# Side-chain changes in a nanobody designed against a cyanobacterial ATPase

The target was an ATPase from Cyanobacteriota, possibly a single domain of it: MDSIDDLLAQLKAEYEEIQPKQQQPKSNSAKSFKSFIQPSTKSPSLVDNILAEIKADFAVQEAAEELKRQQELEQEQIRQEQLKAKQIETLRAQAKEWLAKLDPFSSEGLWFERFAERYSSKLEAAIEYLQNN

The starting binder was a nanobody of 121 residues: QVQLVESGGGLVQAGGSLRLSCAASGFDASSANMHWYRQAPGKEREWVAAILGKPGSTHYADSVKGRFTISRDNAKNTVYLQMNSLKPEDTAVYYCNVMKRDLGPGIVRYWGQGTQVTVSA

Backbone model:
Amino acid sequence: MDSIDDLLAQLKAEYEEIQPKQQQPKSNSAKSFKSFIQPSTKSPSLVDNILAEIKADFAVQEAAEELKRQQELEQEQIRQEQLKAKQIETLRAQAKEWLAKLDPFSSEGLWFERFAERYSSKLEAAIEYLQNN
Amino acid sequence: QVQLVESGGGLVQAGGSLRLSCAASGFDASSANMHWYRQAPGKEREWVAAILGKPGSTHYADSVKGRFTISRDNAKNTVYLQMNSLKPEDTAVYYCNVMKRDLGPGIVRYWGQGTQVTVSA
Repeated sequence: MDSIDDLLAQLKAEYEEIQPKQQQPKSNSAKSFKSFIQPSTKSPSLVDNILAEIKADFAVQEAAEELKRQQELEQEQIRQEQLKAKQIETLRAQAKEWLAKLDPFSSEGLWFERFAERYSSKLEAAIEYLQNN
Repeated sequence: QVQLVESGGGLVQAGGSLRLSCAASGFDASSANMHWYRQAPGKEREWVAAILGKPGSTHYADSVKGRFTISRDNAKNTVYLQMNSLKPEDTAVYYCNVMKRDLGPGIVRYWGQGTQVTVSA
């Protein structure tokens, strides 16, 4: 936004400096300006319309680029959430299998029972325990 | 490859102390749940102590609580079992253990070779 406004201001200032008083600087910028803007600029509304159209075009392009950036960020977030969900489902399946094989009266089972007391379920305790690996 | 090597066992009189070491390689023991087990002749392998990777808490079987202390030295990737006030009933082969999730659905337990502790009356 600020850079677009600065560009438009610079363009407007260059147009005023190059006024059709037969000033012909041998710069390529002057030729571009001259071919772009009509010599009979007695109508300020024509120049203002052209500048407004250029500003509107930049604004549309900038909005489209911002929308594309937001869409790409959203797609990446969705991809990351899907990977995380698959990892969690794998861990949950491993925890279920480990619990099914755990003898609750073995010494390992007894310590796990005490460990799990601070969790809402043994499955959630097993998920937390297996996460450490 | 994951490897665990126990050391520090030996013969000690009742009331004495020993410190066992478990040197780990192939993984970071500081972030893993590390365990000690023991197996006396003619008995099933018995869980003794654990130190968890997070939150780093320690846990003990009732039979050793207050006498044994599990710890680790992250710089050496090594887990220790300090055994005090030893009793003849503590006579066993002591094993270090880690359980790791593989990339598939499986869970793999890794064991060391064990170190013998013998407590004489």

The site lay on the target's C-terminal helices and the loop residues N132 and N133 that end the chain. It combined a hydrophobic and aromatic surface (L91, W98, W111, F115, Y129, L130) with polar and charged residues, including Q94, E97, S107, E108 and R114. Residues are numbered sequentially along each chain, not by an antibody scheme. All structures and binding outcomes were computed from models of the complex, and none was measured. Each step changed the working design, the best binder up to that point, and was compared with it.

## The loops facing the target's C-terminus and Q94

The first step, A32E in CDR1 with K100I in CDR3, had a strongly negative predicted effect. Binder A32 had only grazed target N132 and N133, and K100 had grazed N133. The variant could not be placed reliably on the target. A glutamate near the chain's terminal carboxylate may have been unfavorable, but the two changes were not separated.

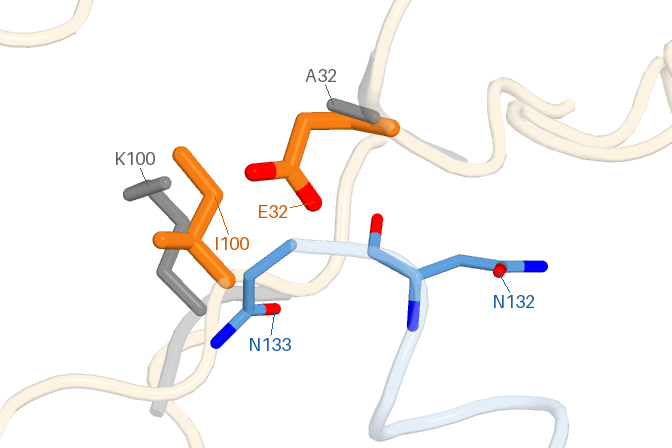
A32E and K100I beside target N132 and N133, with old side chains in gray, new ones in orange and target residues in blue. Only one of the repeated predictions is pictured each time, with dashes for its possible hydrogen bonds; the text counts only contacts that most of the models share.

G53L in CDR2 with R109Q in CDR3 ranked lower, and its binding geometry was uncertain. Binder G53 had lain at the margin of target N132, while R109 had formed a salt bridge with target E108. Glutamine gave up that charge pairing, and leucine added bulk where there had been no side chain. Either could have contributed.

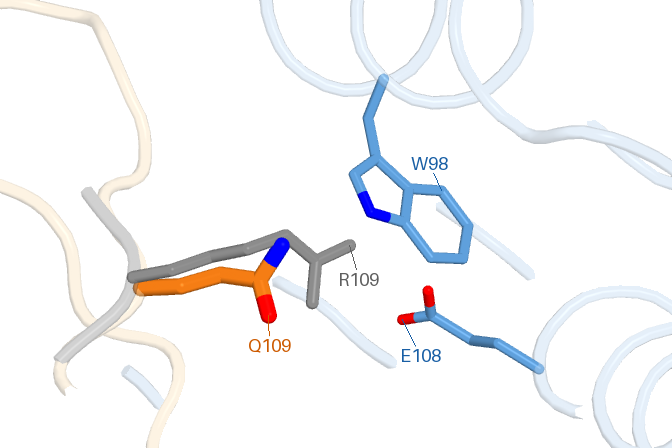
R109Q with target W98 and E108, the variant overlaid on the earlier pose.

Combining S31R in CDR1 with G106A in CDR3 was predicted to impair binding. Binder S31 had been peripheral to target N132, and the backbone of G106 had hydrogen-bonded to target Q94. Alanine can make the same backbone bond, and without a dependable model the cause remained open.

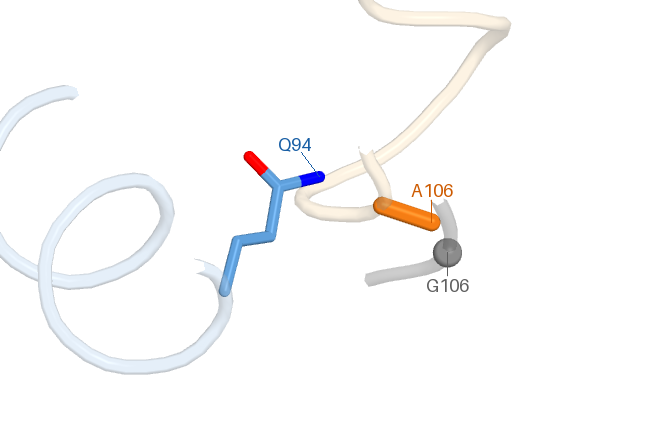
G106A near target Q94, with the variant laid onto the earlier pose.

The predicted effect of R101N and P105H, both in CDR3, was negative. Binder R101 had rested against target L91, Q94 and L130 and hydrogen-bonded to Q94, whereas P105 had only brushed Q94 and E97. No clear arrangement emerged for the variant. Asparagine lacks arginine's reach, although replacing proline could also have loosened the loop.

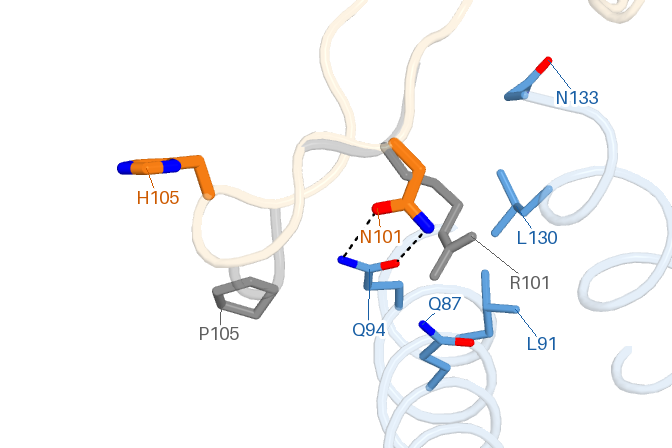
R101N and P105H with target Q87, L91, Q94, L130 and N133.

Pairing R101N with M99L ranked much lower, again without a reliable placement. Binder M99, also in CDR3, had lain against target W98, Y129 and L130, with a backbone hydrogen bond to N133. Branched leucine may have fitted there less well than flexible methionine, on top of any cost from shortening R101. The starting binder remained the working design.

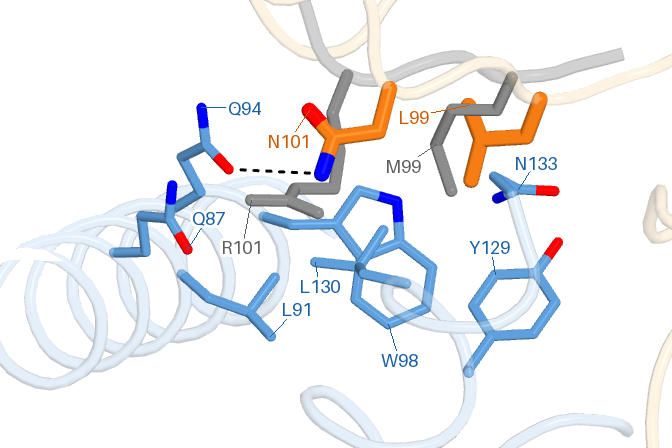
M99L and R101N among target L91, Q94, W98, Y129, L130 and N133.

## CDR3 along the helical face

The sixth step, G106S with R109H, was predicted to improve binding and became the working design. Binder S106 lost glycine's backbone bond to target Q94 and only skimmed Q94 and E97. H109 gave up the salt bridge to E108 and found no lasting partner. Binder R101 gained contact with target N133, but L52 left F115, and M99 lost its contact with W98 and its bond to N133. These mostly lost contacts did not explain the gain, though the result showed that the R109 salt bridge was dispensable in this setting.

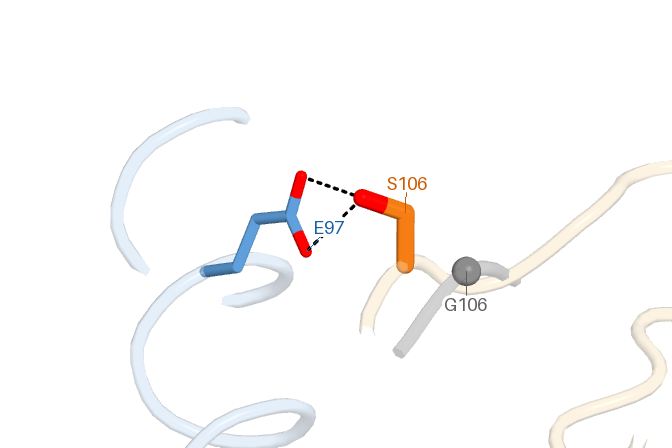
G106S beside target E97.

G53D with I107S had a large negative predicted effect, and the complex could not be modeled with confidence. Binder I107, in CDR3, had covered target Q94, W98 and L130, a largely nonpolar patch that serine would cover poorly. Aspartate at 53 also brought charge and a less flexible backbone near target N132.

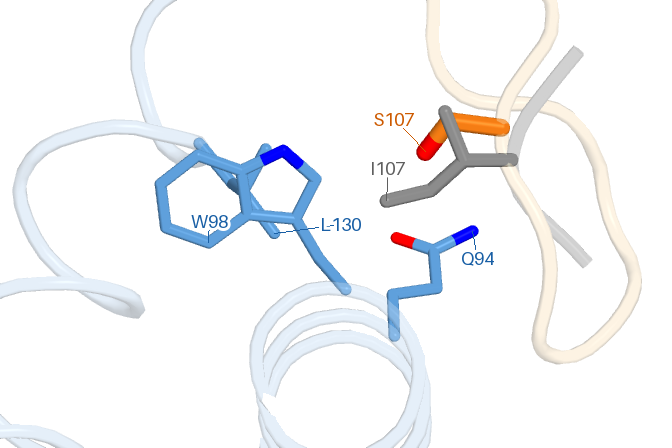
I107S with target Q94, W98 and L130.

R101T with I107V ranked lower. Binder T101 kept arginine's packing partners and some of its hydrogen bonds, but lost the side-chain bonds to target Q94 and the backbone of L130. V107 touched Q94 but no longer W98 or L130, and binder H59 lost a hydrogen bond to target W111. Both shorter side chains plausibly weakened the fit.

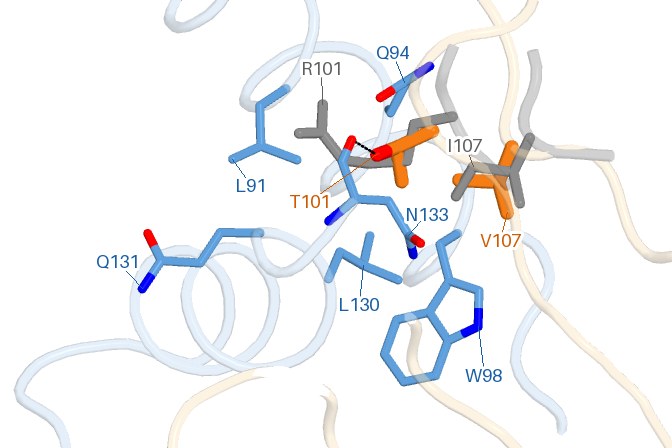
R101T and I107V with target L91, Q94, W98, L130, Q131 and N133.

When I107V was combined with K54A in CDR2, the predicted effect was negative. Binder A54 retained lysine's backbone hydrogen bond to target N132. This time V107 kept W98 and L130 but lost Q94. In neither variant did valine span all three target residues, which suggested that isoleucine's extra carbon was useful, although loss of the lysine could also have mattered.

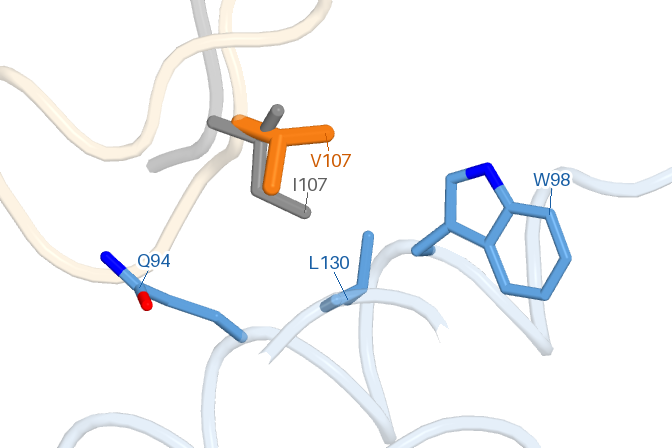
I107V against target Q94, W98 and L130.

## CDR1, CDR2 and CDR3 around Y129 and N133

L52M in CDR2 with R101K was predicted to impair binding severely. Binder M52 added target W111 to leucine's contact with Y129, and M99 regained its backbone bond to N133. K101, however, lost every hydrogen bond that arginine had made, along with its packing on L91 and L130. Positive charge alone thus seemed insufficient, probably because lysine's amine cannot reproduce the spread of donors on a flat guanidinium group.

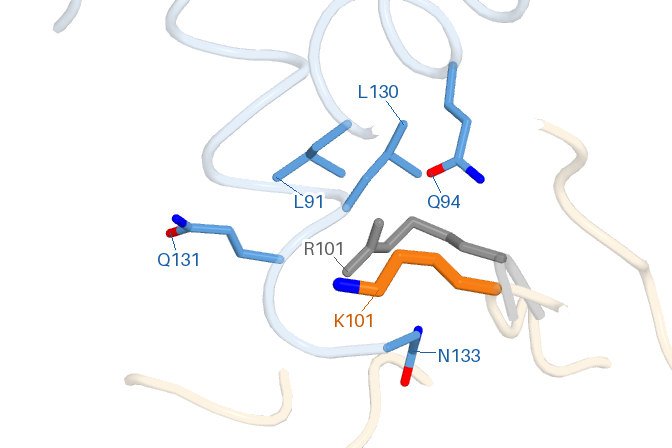
R101K with target L91, Q94, L130, Q131 and N133.

A32V with L52E ranked higher and was carried forward as the working design. Binder V32 packed against target N133, which alanine had scarcely reached, and E52 still lay against Y129. The backbones of binder M99 and P105 gained hydrogen bonds to target N133 and Q94, respectively, while K54 lost its bond to N132 and M99 left Y129. Valine may have filled a gap by the terminus, and glutamate's methylene groups may have stood in for leucine, but neither could be credited alone.

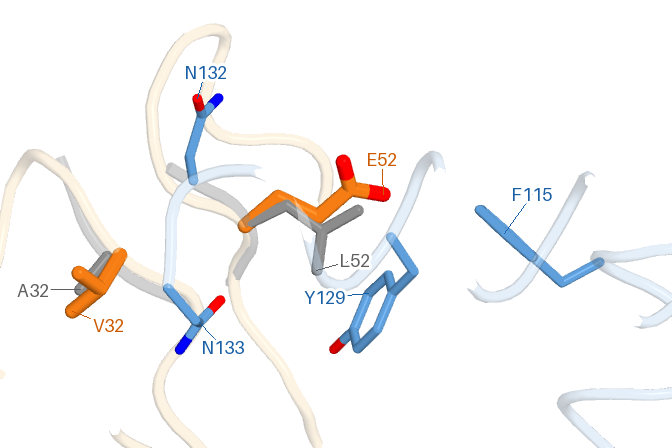
L52E and A32V with target F115, Y129, N132 and N133.

The predicted effect of N33V in CDR1 with I107E was strongly negative. Binder N33 had hydrogen-bonded to the backbone of target Y129 and to N133. Valine packed on W111 and Y129 but kept only its own backbone bond to N133. E107 exchanged contacts with Q94 and L130 for W98, putting a charge on a nonpolar surface. The framework contacts also shifted, with binder Y37 and W47 losing target E108 while Y37 and R45 gained target S107. Lost polar anchoring and the misplaced charge were both plausible causes.

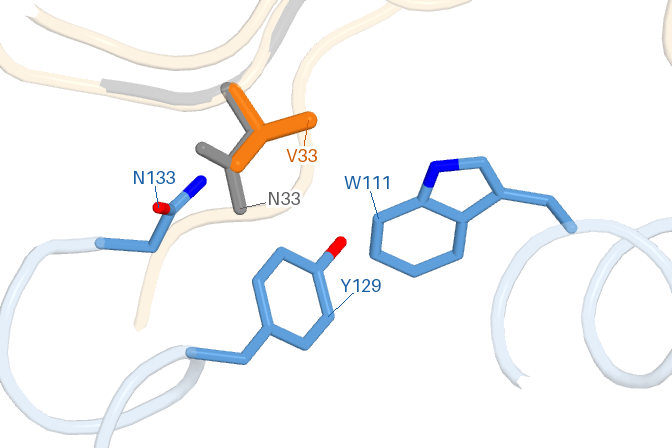
N33V with target W111, Y129 and N133, the old binder laid onto the new pose.

N33F with G104S in CDR3 ranked lower. Binder F33 packed against target W111, F115 and Y129 but made none of asparagine's hydrogen bonds, and S104 lost glycine's backbone bond to Q94. Binder E52 traded Y129 for a salt bridge with target R118, while Y37 and W47 again lost E108. As with valine, extra aromatic contact apparently did not make up for the missing hydrogen bonds.

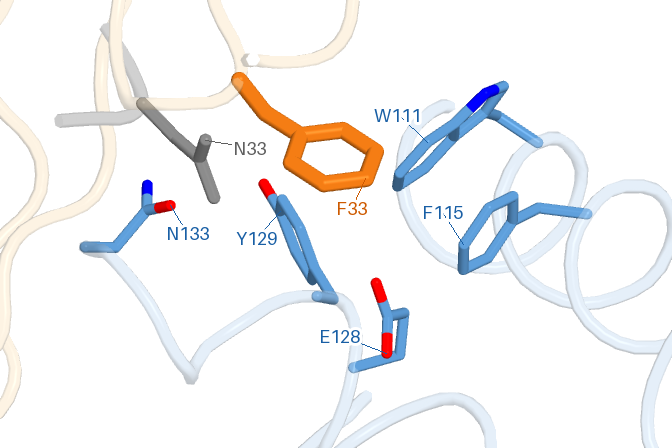
N33F among target W111, F115, E128, Y129 and N133.

## The CDR3 tip at Q94 and E97

R101F with S106R ranked far lower and yielded no trustworthy model. In the working design, binder R101 hydrogen-bonded to target Q94 and the backbones of L130, Q131 and N133, and S106 now bonded to E97. Phenylalanine has no side-chain donors to serve those partners. Arginine at 106 could in principle have paired with E97, but may have been too bulky.

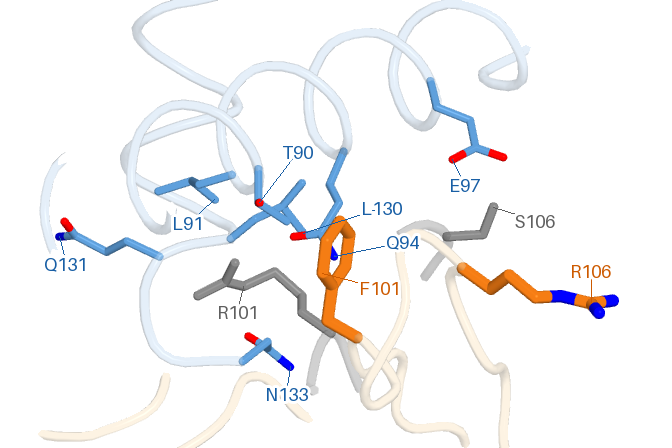
R101F and S106R with target L91, Q94, E97, L130, Q131 and N133, the variant overlaid on the earlier pose.

V98L with P105K, both in CDR3, had an essentially neutral predicted effect and was not retained. Binder L98, like valine, only grazed target N133. K105 kept proline's backbone hydrogen bond to target Q94, while another backbone bond to Q94 passed from binder R101 to D102. The tolerance was consistent with neither side chain contributing much directly.

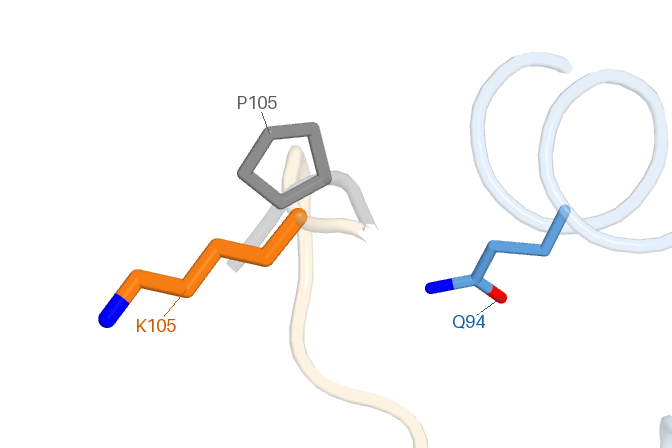
P105K beside target Q94.

## The interface as a whole

The best design carried A32V, L52E, G106S and R109H. It ranked far higher than the start, and its predicted interface was of moderate confidence.

Its sequence was: QVQLVESGGGLVQAGGSLRLSCAASGFDASSVNMHWYRQAPGKEREWVAAIEGKPGSTHYADSVKGRFTISRDNAKNTVYLQMNSLKPEDTAVYYCNVMKRDLGPSIVHYWGQGTQVTVSA

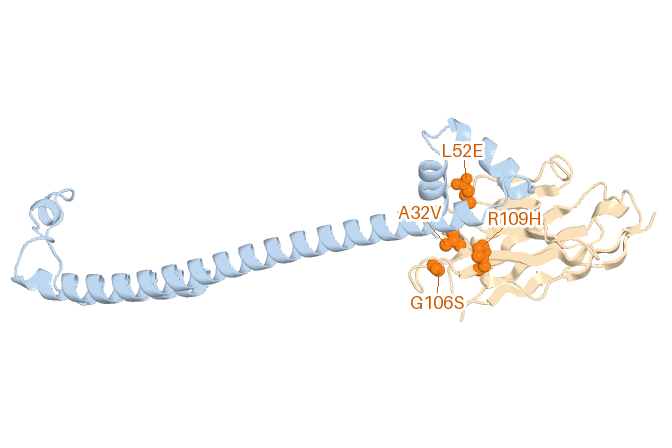
The final complex, with the target in pale blue, the binder in pale orange and the side chains that differ from the start as orange spheres.

Because changes came in pairs, the preferences at single positions remain inferences. The predictions favored arginine at binder 101, lying along target L91 and L130 and bonding to Q94 and the C-terminal backbone, and asparagine at 33, bonding to Y129 and N133. They favored methionine at 99 and isoleucine at 107 over the hydrophobic patch around L130, and glycine at 104 beside Q94. Valine at 32, glutamate at 52, serine at 106 and histidine at 109 suited the site in their respective pairs. The rest of the interface rested on positions that were never varied: binder H35 on target Y129, Y37 and W47 around S107 and E108, H59 on W111 and F115, and D62 paired with R114.

The predictions argued against replacing R101, even with lysine, against trading N33's hydrogen bonds for hydrophobic bulk, and against shorter or charged residues at 107. More tentatively, they disfavored adding side chains at G53 or an acid at 32.